# Mutating a minibinder against a beta-1,3-glucosyltransferase

The target is a beta-1,3-glucosyltransferase from Enterobacterales, possibly a single domain of the enzyme.

Target sequence: MKHEIAVSVIIPVYNAEKTIKSLIEDILLEDRINIEVIIVNDGSSDNTSTIINSIKDGRVQVIEQNNKGVYAARNNGLDKHKGQWVMFLDADDDVSEGFIYNRYIQASSHNADVLLSNAWKLWHESDNKKPVHTNQPYDEILSGNAWVSHAVKVREWPHYFWLQIVRSDYIRNNNLSFHDGRSHKDILWTMELALANGRFYISKDMDYTYKYNNESITNRGDYFDVRAECYIDVISKTIGHAKSKKIMI

Starting minibinder: DDDDDDDDDDDFEEFEIDPEDFKEFLKTGNFEEFLEKQKRKMTENGVLPRPKEIVILMKKVLYLLLELVVQ

Modelled complex:
């Protein structure tokens, strides 16, 4: 390829044998810009490794690691990426045709550091479907601080990493990475992304579908206890950011 | 994994954090003391502090912190 890689798509996988092939095939339909697909296999025990290593496309890179959790896997992919922009996806969700190009073009043409798209949340059991956000400051550039301020005011903060495309230089210059933990560390990722106070652009495009399933962490009997524990950690780290900005303590 | 954002606006509106309690928490950094105080206040106001109610409280705290940080 004669051009630099425009977008790195980072996908952590763990026991994703049923969904990963279809997702990668949809991503590889992109042929208008140079992309790389970095699949980080977090120690799968099913046929995931065989499936991802059988993909015959030079844009695909597979990284194998011992099971260290999803955030470690994302950071491993982030450490290896070469694209000018970065996206993170989950292995079991659906994407719209052309979403990579559409995010890239919108982010680039508006000189954003971060673009967020929109998505559907889908509950298979009830066939219920709702948009992730309806009340954002669409189609304008605002600072990360202003975006968070607006989101808090309207009580709608779409902190999900799978909505994002992020300029690689913005990640590097602000030393951004995922924190380790059991869950909710996308809240910290998106908080630190916003607090670096770059140029944010929120698009109305519905280009991702997040699917709830019965095997998620929400089916555990200790679900709310685990969430509460994770929020304690998030709150503690947020206080650290308040102190480092010399805001009243 | 981060699909467990279960915002419930009704619960969010019915419990308010005392600004003085929040200021004390910011001074000490002792979230456990703050949390136990809020659990006691919930009980005094007829709200059982079950794990779900604690998660809602924590979302409120996070939003207060975010508002402070971005000023």
């Amino acid at each position: 390829m004669k051009h630099e890689i425009a977008v790195s798509v980072i996908i952590p996988v763990y026991n994703a044998e049923k969904t990963i092939k279809s997702l990668i095939e949809d991503i590889l339909l992109e042929d208008r810009i140079n992309i790389e697909v970095i699949i980080v296999n977090d120690g799968s025990s099913d046929n995931t490794s065989t499936i991802i290593n059988s993909i015959k496309d030079g844009r695909v890179q597979v990284i194998e690691q011992n099971n260290k959790g999803v955030y470690a896997a994302r950071n491993n992919g982030l450490d290896k990426h070469k694209g000018q922009w970065v996206m993170f996806l989950d292995a079991d969700d659906d994407v719209s045709e052309g979403f990579i190009y559409n995010r890239y073009i919108q982010a680039s043409s508006h000189n954003a550091d971060v673009l967020l798209s929109n998505a559907w949340k889908l509950w298979h059991e009830s066939d219920n479907k709702k948009p992730v956000h309806t009340n954002q400051p669409y189609d304008e550039i605002l600072s990360g601080n202003a975006w968070v301020s607006h989101a808090v005011k309207v009580r709608e903060w779409p902190h999900y990493f799978w909505l994002q495309i992020v300029r690689s230089d913005y990640i590097r210059n602000n030393n951004l990475s995922f924190h380790d933990g059991r869950s909710h560390k996308d809240i910290l990722w998106t908080m630190e992304l916003a607090l670096a106070n770059g140029r944010f652009y929120i698009s109305k495009d519905m280009d991702y579908t997040y699917k709830y399933n019965n095997e998620s962490i929400t089916n555990r009997g200790d679900y709310f206890d685990v969430r509460a524990e994770c929020y304690i950690d998030v709150i503690s780290k947020t206080i650290g950011h308040a102190k480092s900005k010399k805001i009243m303590i | 994994d981060d699909d467990d954002d279960d915002d419930d606006d009704d619960d969010f509106e019915e419990f308010e954090i005392d600004p003085e309690d929040f200021k004390e928490f910011l001074k000490t950094g002792n979230f456990e003391e703050f949390l136990e105080k809020q659990k006691r206040k919930m009980t005094e106001n007829g709200v059982l502090p079950r794990p779900k109610e604690i998660v809602i409280l924590m979302k409120k705290v996070l939003y207060l912190l975010l508002e402070l940080v971005v000023q």

All structures and outcomes here are computed, with changes in binding judged by a prediction model's score for the interface instead of by experiment.

## Trial 1: D7E

D7E, in the binder's first helix, leaves the design level with the start by the score. Glutamate keeps the negative charge of aspartate and holds it one carbon farther out. Neither side chain makes a lasting contact with the target here, which probably explains why the added reach matters so little. The starting design remains the running best.

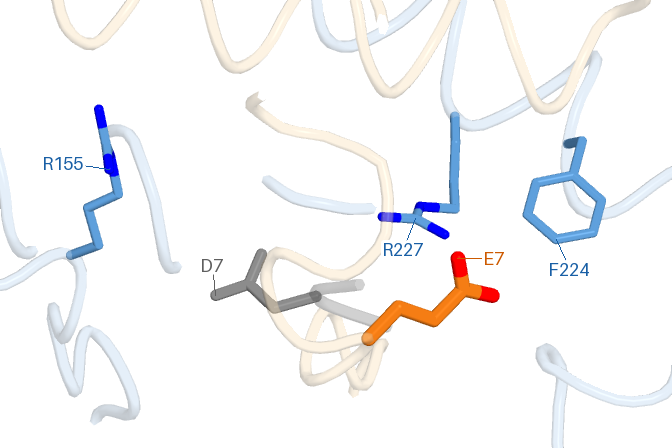
D7E near the target's Arg155, Phe224 and Arg227, with the old side chain gray, the new one orange and target residues blue. The close-ups each come from a single predicted structure, whose polar contacts are dashed; a bond that most other predictions lack is treated as absent in the text.

## Trial 2: L66A

By the score, L66A is inferior to the running best. Leu66 sits in the binder's fourth helix, at its C-terminal end, and rests against the target's Val148, Trp157 and Met191. Alanine reaches only Met191. The binder's Glu67 picks up a contact with the target's Val152, but cutting leucine down to a methyl group probably leaves a hydrophobic patch poorly covered. Leucine stays.

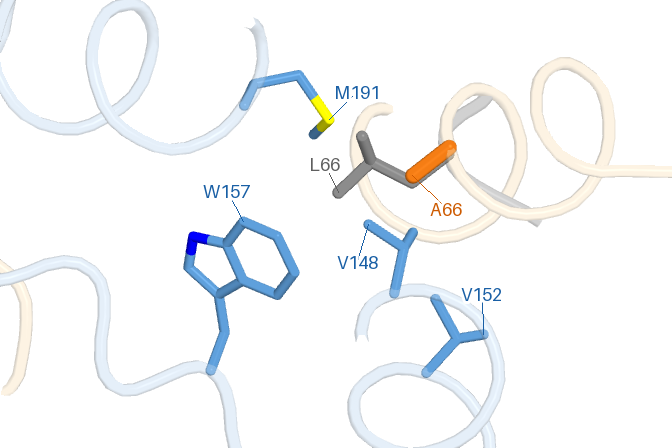
L66A with the target's Val148, Val152, Trp157 and Met191.

## Trial 3: V69I

V69I, near the tip of the same helix, proves superior by the score. Valine touches the target's Leu195, Ala242 and Lys245, and isoleucine keeps these while extending to His241 and Ile247. Both residues are nonpolar and beta-branched, so the extra carbon plausibly fills spare room without changing the local chemistry.

Contacts shift elsewhere too: the binder's Phe25 gains the target's Met248, while its Leu65 loses the target's Ile239. Ile69 is carried forward in the new running best.

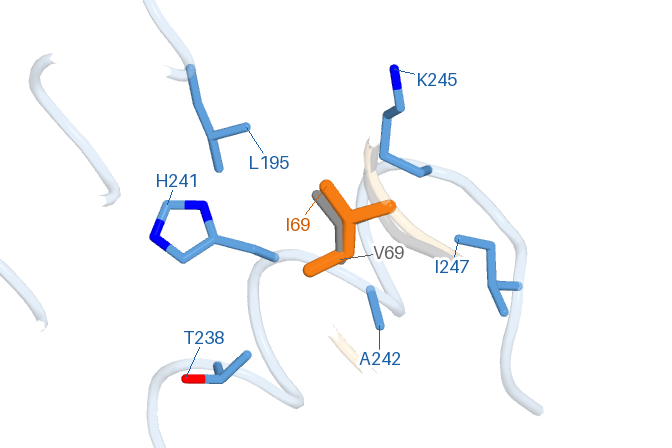
V69I among the target's Leu195, Thr238, His241, Ala242, Lys245 and Ile247.

## Trial 4: D6F

The score barely responds to D6F in the first helix. In the running best, Asp6 forms a salt bridge with the target's Arg227 and a hydrogen bond with its Tyr231. Phenylalanine can make neither and lies against the target's Lys121, Val132 and Tyr160 instead, while the binder's Asp5 takes over the bond to Tyr231. The new packing and the neighboring aspartate may offset what is lost. The mutation is not kept.

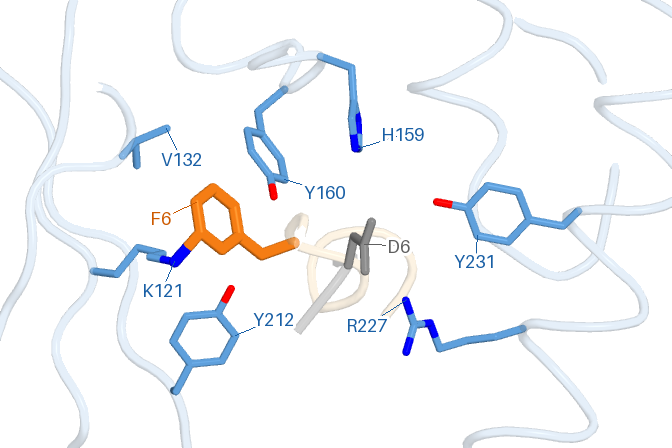
D6F with nearby target residues, including Lys121, Val132, Tyr160, Arg227 and Tyr231.

## Trial 5: D3E

D3E, in the binder's N-terminal loop, is neither superior nor inferior by the score. Asp3 only grazes the target's Ser183, His184 and Tyr223, whereas the longer glutamate settles against Tyr160. The binder's Asp1 also gains a backbone hydrogen bond to the target's Tyr210. This acidic stretch seems able to rearrange with little consequence, and Asp3 is retained.

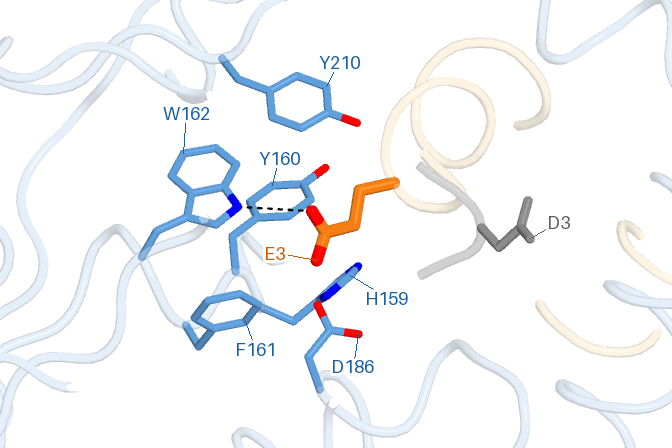
D3E, with the old binder laid onto the new pose, near target residues including His159, Tyr160, Trp162 and Tyr210.

## Trial 6: D1F

With D1F at the very start of the chain, the score is again about the same. Aspartate hardly reaches the target's Asp90, while phenylalanine lies against the target's Pro12, Val13, Tyr14 and Val70. Those are suitable partners for an aromatic ring, but contacts made by a presumably mobile chain end may count for little. The running best is unchanged.

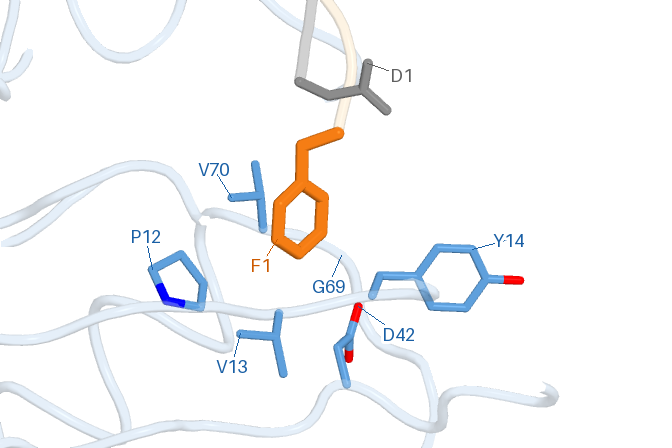
D1F beside the target's Pro12, Val13, Tyr14, Asp42, Gly69 and Val70.

## Trial 7: L66M

L66M ties with the running best by the score. Leu66, in the fourth helix, currently touches the target's Val148 and Met191, and the flexible methionine adds Val152 and Trp157. Taken with the alanine result, this suggests that the site needs a hydrophobic side chain of about leucine's size but is relaxed about its exact shape. Leucine stays in place.

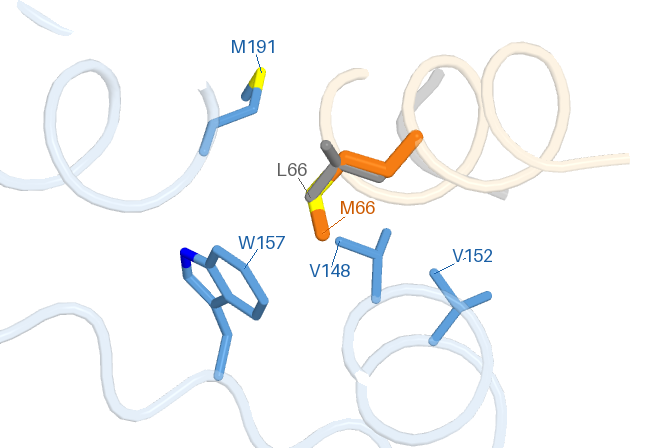
L66M with the target's Val148, Val152, Trp157 and Met191.

## Trial 8: E67D

Shortening the next residue through E67D makes no appreciable difference to the score. Glutamate and aspartate both lie against the target's Val152. A valine offers no partner for a carboxylate, so there is probably no precise polar geometry for the shorter side chain to spoil. Glu67 is retained.

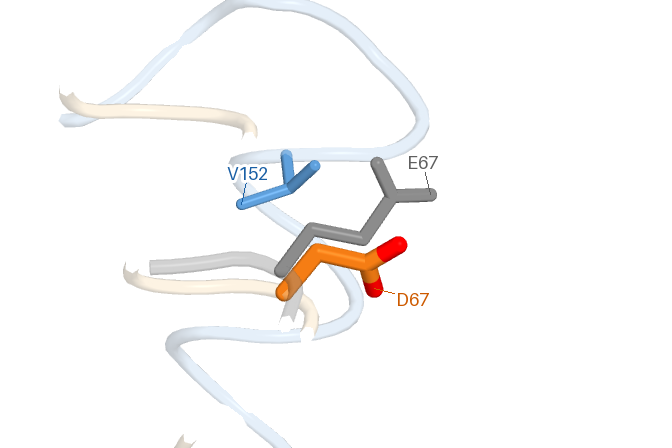
E67D next to the target's Val152.

## Trial 9: P51W

P51W, at the near end of the fourth helix, comes out inferior by the score. Proline sits against the target's Phe224 and Asp225, and tryptophan keeps both and adds Ala228. Elsewhere, however, the binder's Ile54 loses the target's Ala228, Leu62 loses Ile235, and Phe25 loses Met248.

The bulky ring may nudge the helix out of its seat. Proline also suits the start of a helix, so removing it could carry a separate cost. Pro51 stays.

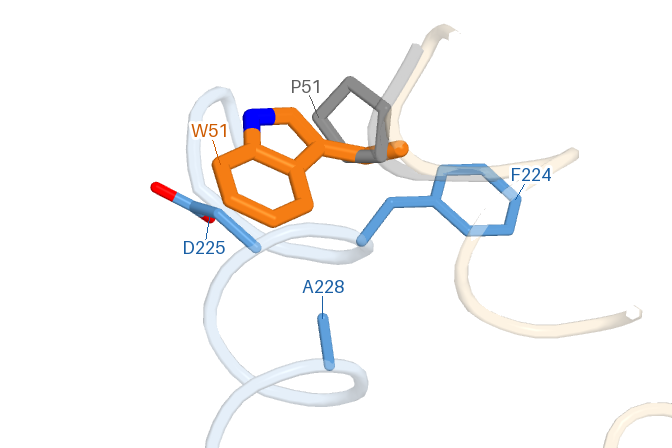
P51W against the target's Phe224, Asp225 and Ala228.

## Trial 10: I69Y

The I69Y design is far inferior to the running best by the score. From the tip of the fourth helix, tyrosine touches the same target residues as isoleucine: Leu195, His241, Ala242, Lys245 and Ile247. The local contacts therefore do not explain the drop.

Farther away the changes are mixed, with the binder's Phe25 losing the target's Met248 and its Leu65 regaining the target's Ile239. One possibility is that a site with room for one more carbon than valine cannot comfortably hold a rigid ring tipped with a hydroxyl. Ile69 is kept.

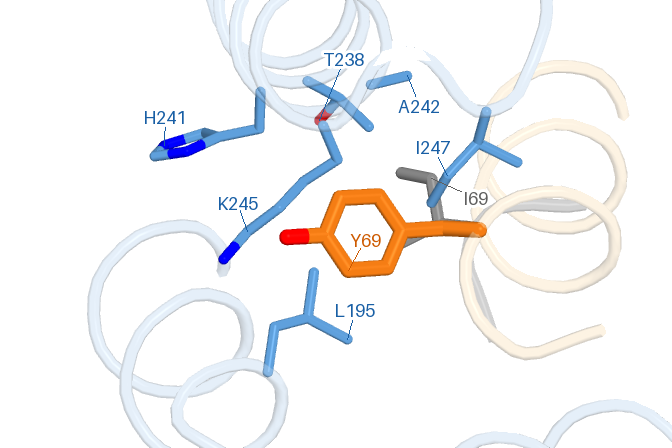
I69Y among the target's Leu195, Thr238, His241, Ala242, Lys245 and Ile247.

## Trial 11: L62W

L62W, midway along the fourth helix, gives a design that is superior by the score. Leucine touches the target's Ile235 and Thr238. Tryptophan gives up Ile235 but spreads across Trp157, Ile187, Met191, Tyr231, Val234 and Thr238, and it also forms a hydrogen bond with Thr238.

This looks like a roomy hydrophobic pocket that leucine only partly fills. An indole suits such a site because it combines a broad nonpolar face with an NH that can bond to a threonine hydroxyl. Trp62 joins Ile69 in the running best.

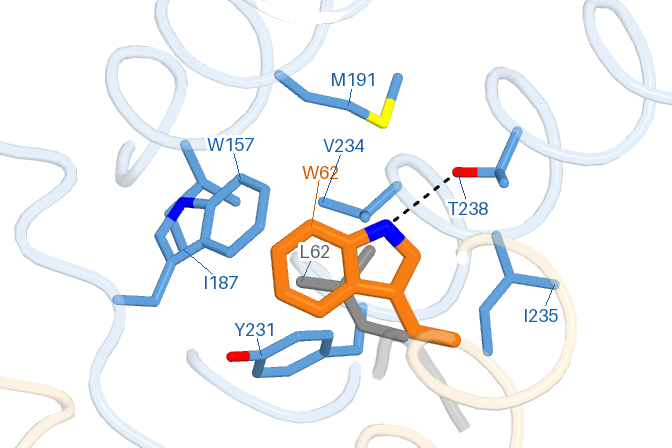
L62W with the target's Trp157, Ile187, Met191, Tyr231, Val234, Ile235 and Thr238.

## Trial 12: L26D

In the binder's second helix, L26D is inferior by the score. Leucine leans on the target's Met248, and aspartate exchanges that contact for a salt bridge with the target's Lys246. The binder's neighboring Phe25 loses Met248 as well, and the salt bridge between its Glu13 and the target's Arg155 disappears.

An ion pair that is probably exposed to water seems a poor substitute for hydrophobic packing here. The running best keeps Leu26.

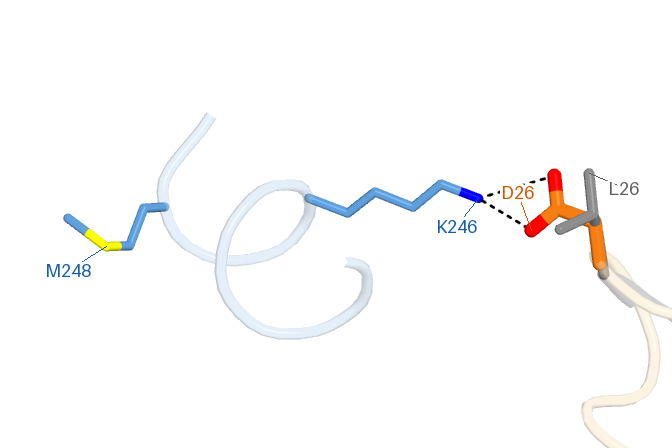
L26D near the target's Lys246 and Met248.

## Trial 13: E13Y

E13Y, in the loop after the binder's first helix, leaves the score essentially where it was. Glutamate forms a salt bridge with the target's Arg155, whereas tyrosine finds no consistent partner on the target. Since the bridge can go without an evident penalty, it probably contributes little to the predicted binding. The mutation is not carried forward.

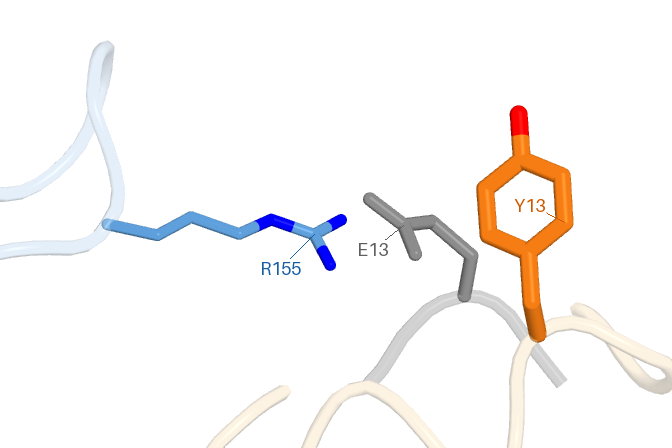
E13Y near the target's Arg155.

## Trial 14: M58L

By the score, M58L in the fourth helix is superior to the running best. Methionine and leucine both nestle against the target's Ala228, Tyr231, Ile232 and Ile235, so a change of partners cannot account for the gain. Leucine has fewer rotatable bonds and may fit this nonpolar helical surface more snugly.

A distant salt bridge also appears between the binder's Asp7 and the target's Lys130, though its share in the result is unknown. Leu58 is carried forward with Trp62 and Ile69.

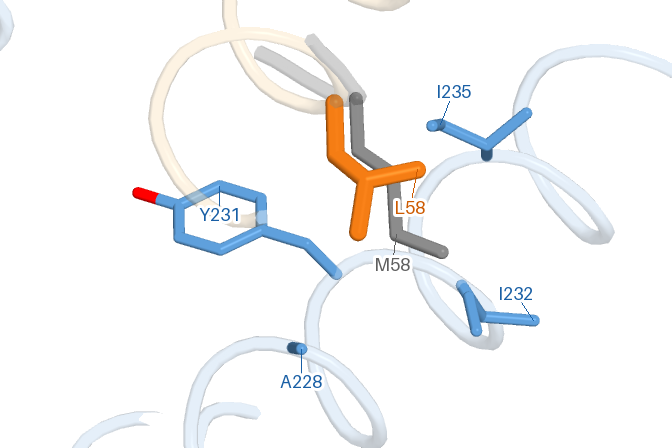
M58L against the target's Ala228, Tyr231, Ile232 and Ile235.

## Trial 15: V61Q

One helical turn along, V61Q is inferior by the score. Valine and glutamine both touch the target's Ile235, but glutamine brings a polar amide to a hydrocarbon side chain that cannot hydrogen-bond with it. That mismatch is a likely cause. The binder's Asp7 also loses its salt bridge to the target's Lys130, while its Phe31 gains a contact with the target's Ile232. Val61 stays.

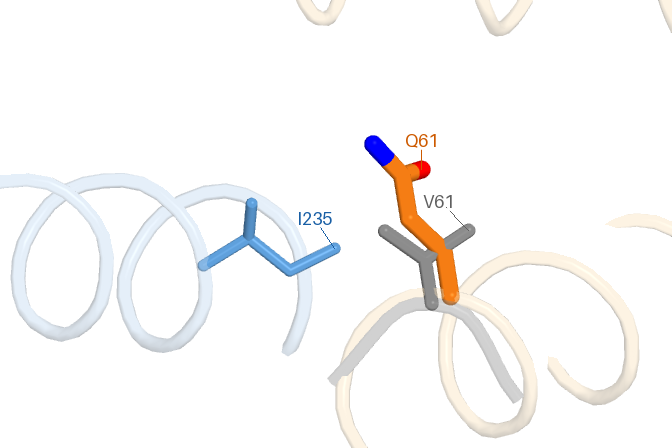
V61Q beside the target's Ile235.

## Trial 16: L68Y

L68Y, near the end of the fourth helix, scores on a par with the running best. Leucine and tyrosine each rest on Ile247 in a target loop, and the binder's Ile69 regains a contact with that residue. Position 68 may lie at the rim of the interface, where a ring has room but little more to cover. Leu68 is retained.

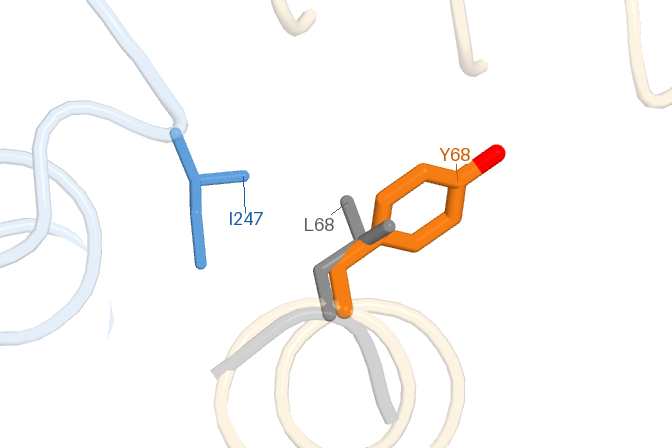
L68Y beside the target's Ile247.

## Trial 17: E13W

E13W, in the loop after the first helix, draws even with the running best by the score. Tryptophan replaces the salt bridge to the target's Arg155 with packing against the same arginine, while the binder's Phe12 loses its own contact there. Aromatic rings often pair well with arginine, but this may simply trade one ring for another. With glutamate, tyrosine and tryptophan all faring alike, the position appears tolerant. Glu13 stays.

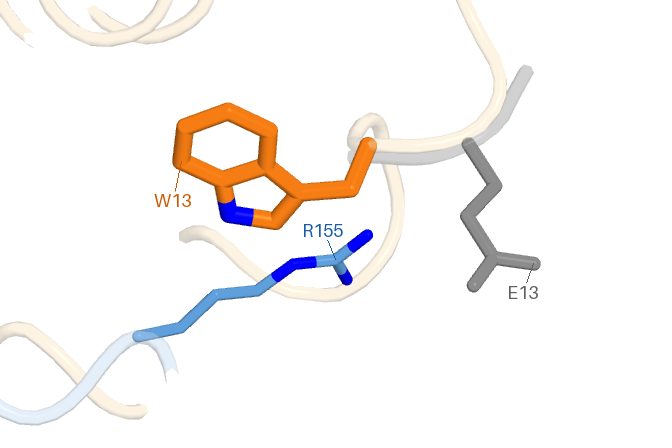
E13W next to the target's Arg155.

## The resulting design

The best design overall comes from trial 14 and carries V69I, L62W and M58L. It is far superior to the start by the score, and its interface is predicted with confidence.

Final minibinder: DDDDDDDDDDDFEEFEIDPEDFKEFLKTGNFEEFLEKQKRKMTENGVLPRPKEIVILLKKVWYLLLELIVQ

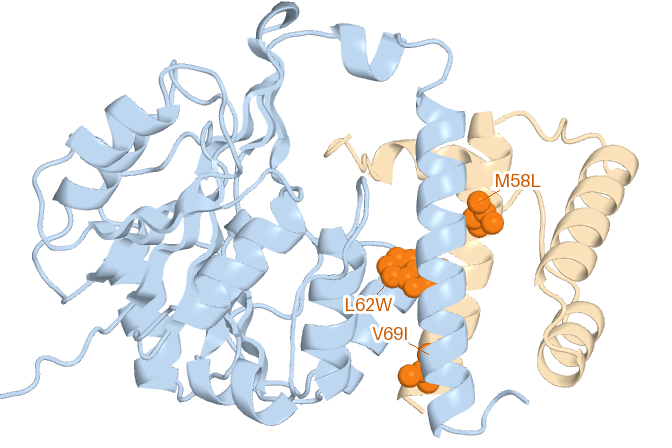
The whole final complex, with the target pale blue, the binder pale orange and the side chains that differ from the start as orange spheres.

## What this target wants from a binder

The predictions favor a helix that lays a hydrophobic face along the target's surface from Phe224 to Ala242 and across to Val148, Trp157 and Met191. On the binder, positions 58, 62 and 69 are where the gains arise. Position 58 prefers leucine to methionine, position 62 favors a tryptophan that fills the pocket and bonds to the target's Thr238, and position 69 does best with isoleucine.

Around these, the predictions favor keeping proline at 51, a nonpolar valine at 61, leucine or methionine at 66, and leucine at 26 against the target's Met248. The binder's Phe25, Phe31, Val55 and Val70 also line the modelled interface, although their importance is untested.

The changes to avoid are tyrosine at 69 above all, followed by tryptophan at 51, alanine at 66, glutamine at 61 and aspartate at 26. The substitutions tried in the acidic N-terminal stretch and at 13, 67 and 68 make little difference. Predicted binding seems to depend most on matching the size and shape of each nonpolar side chain to its site along the fourth helix.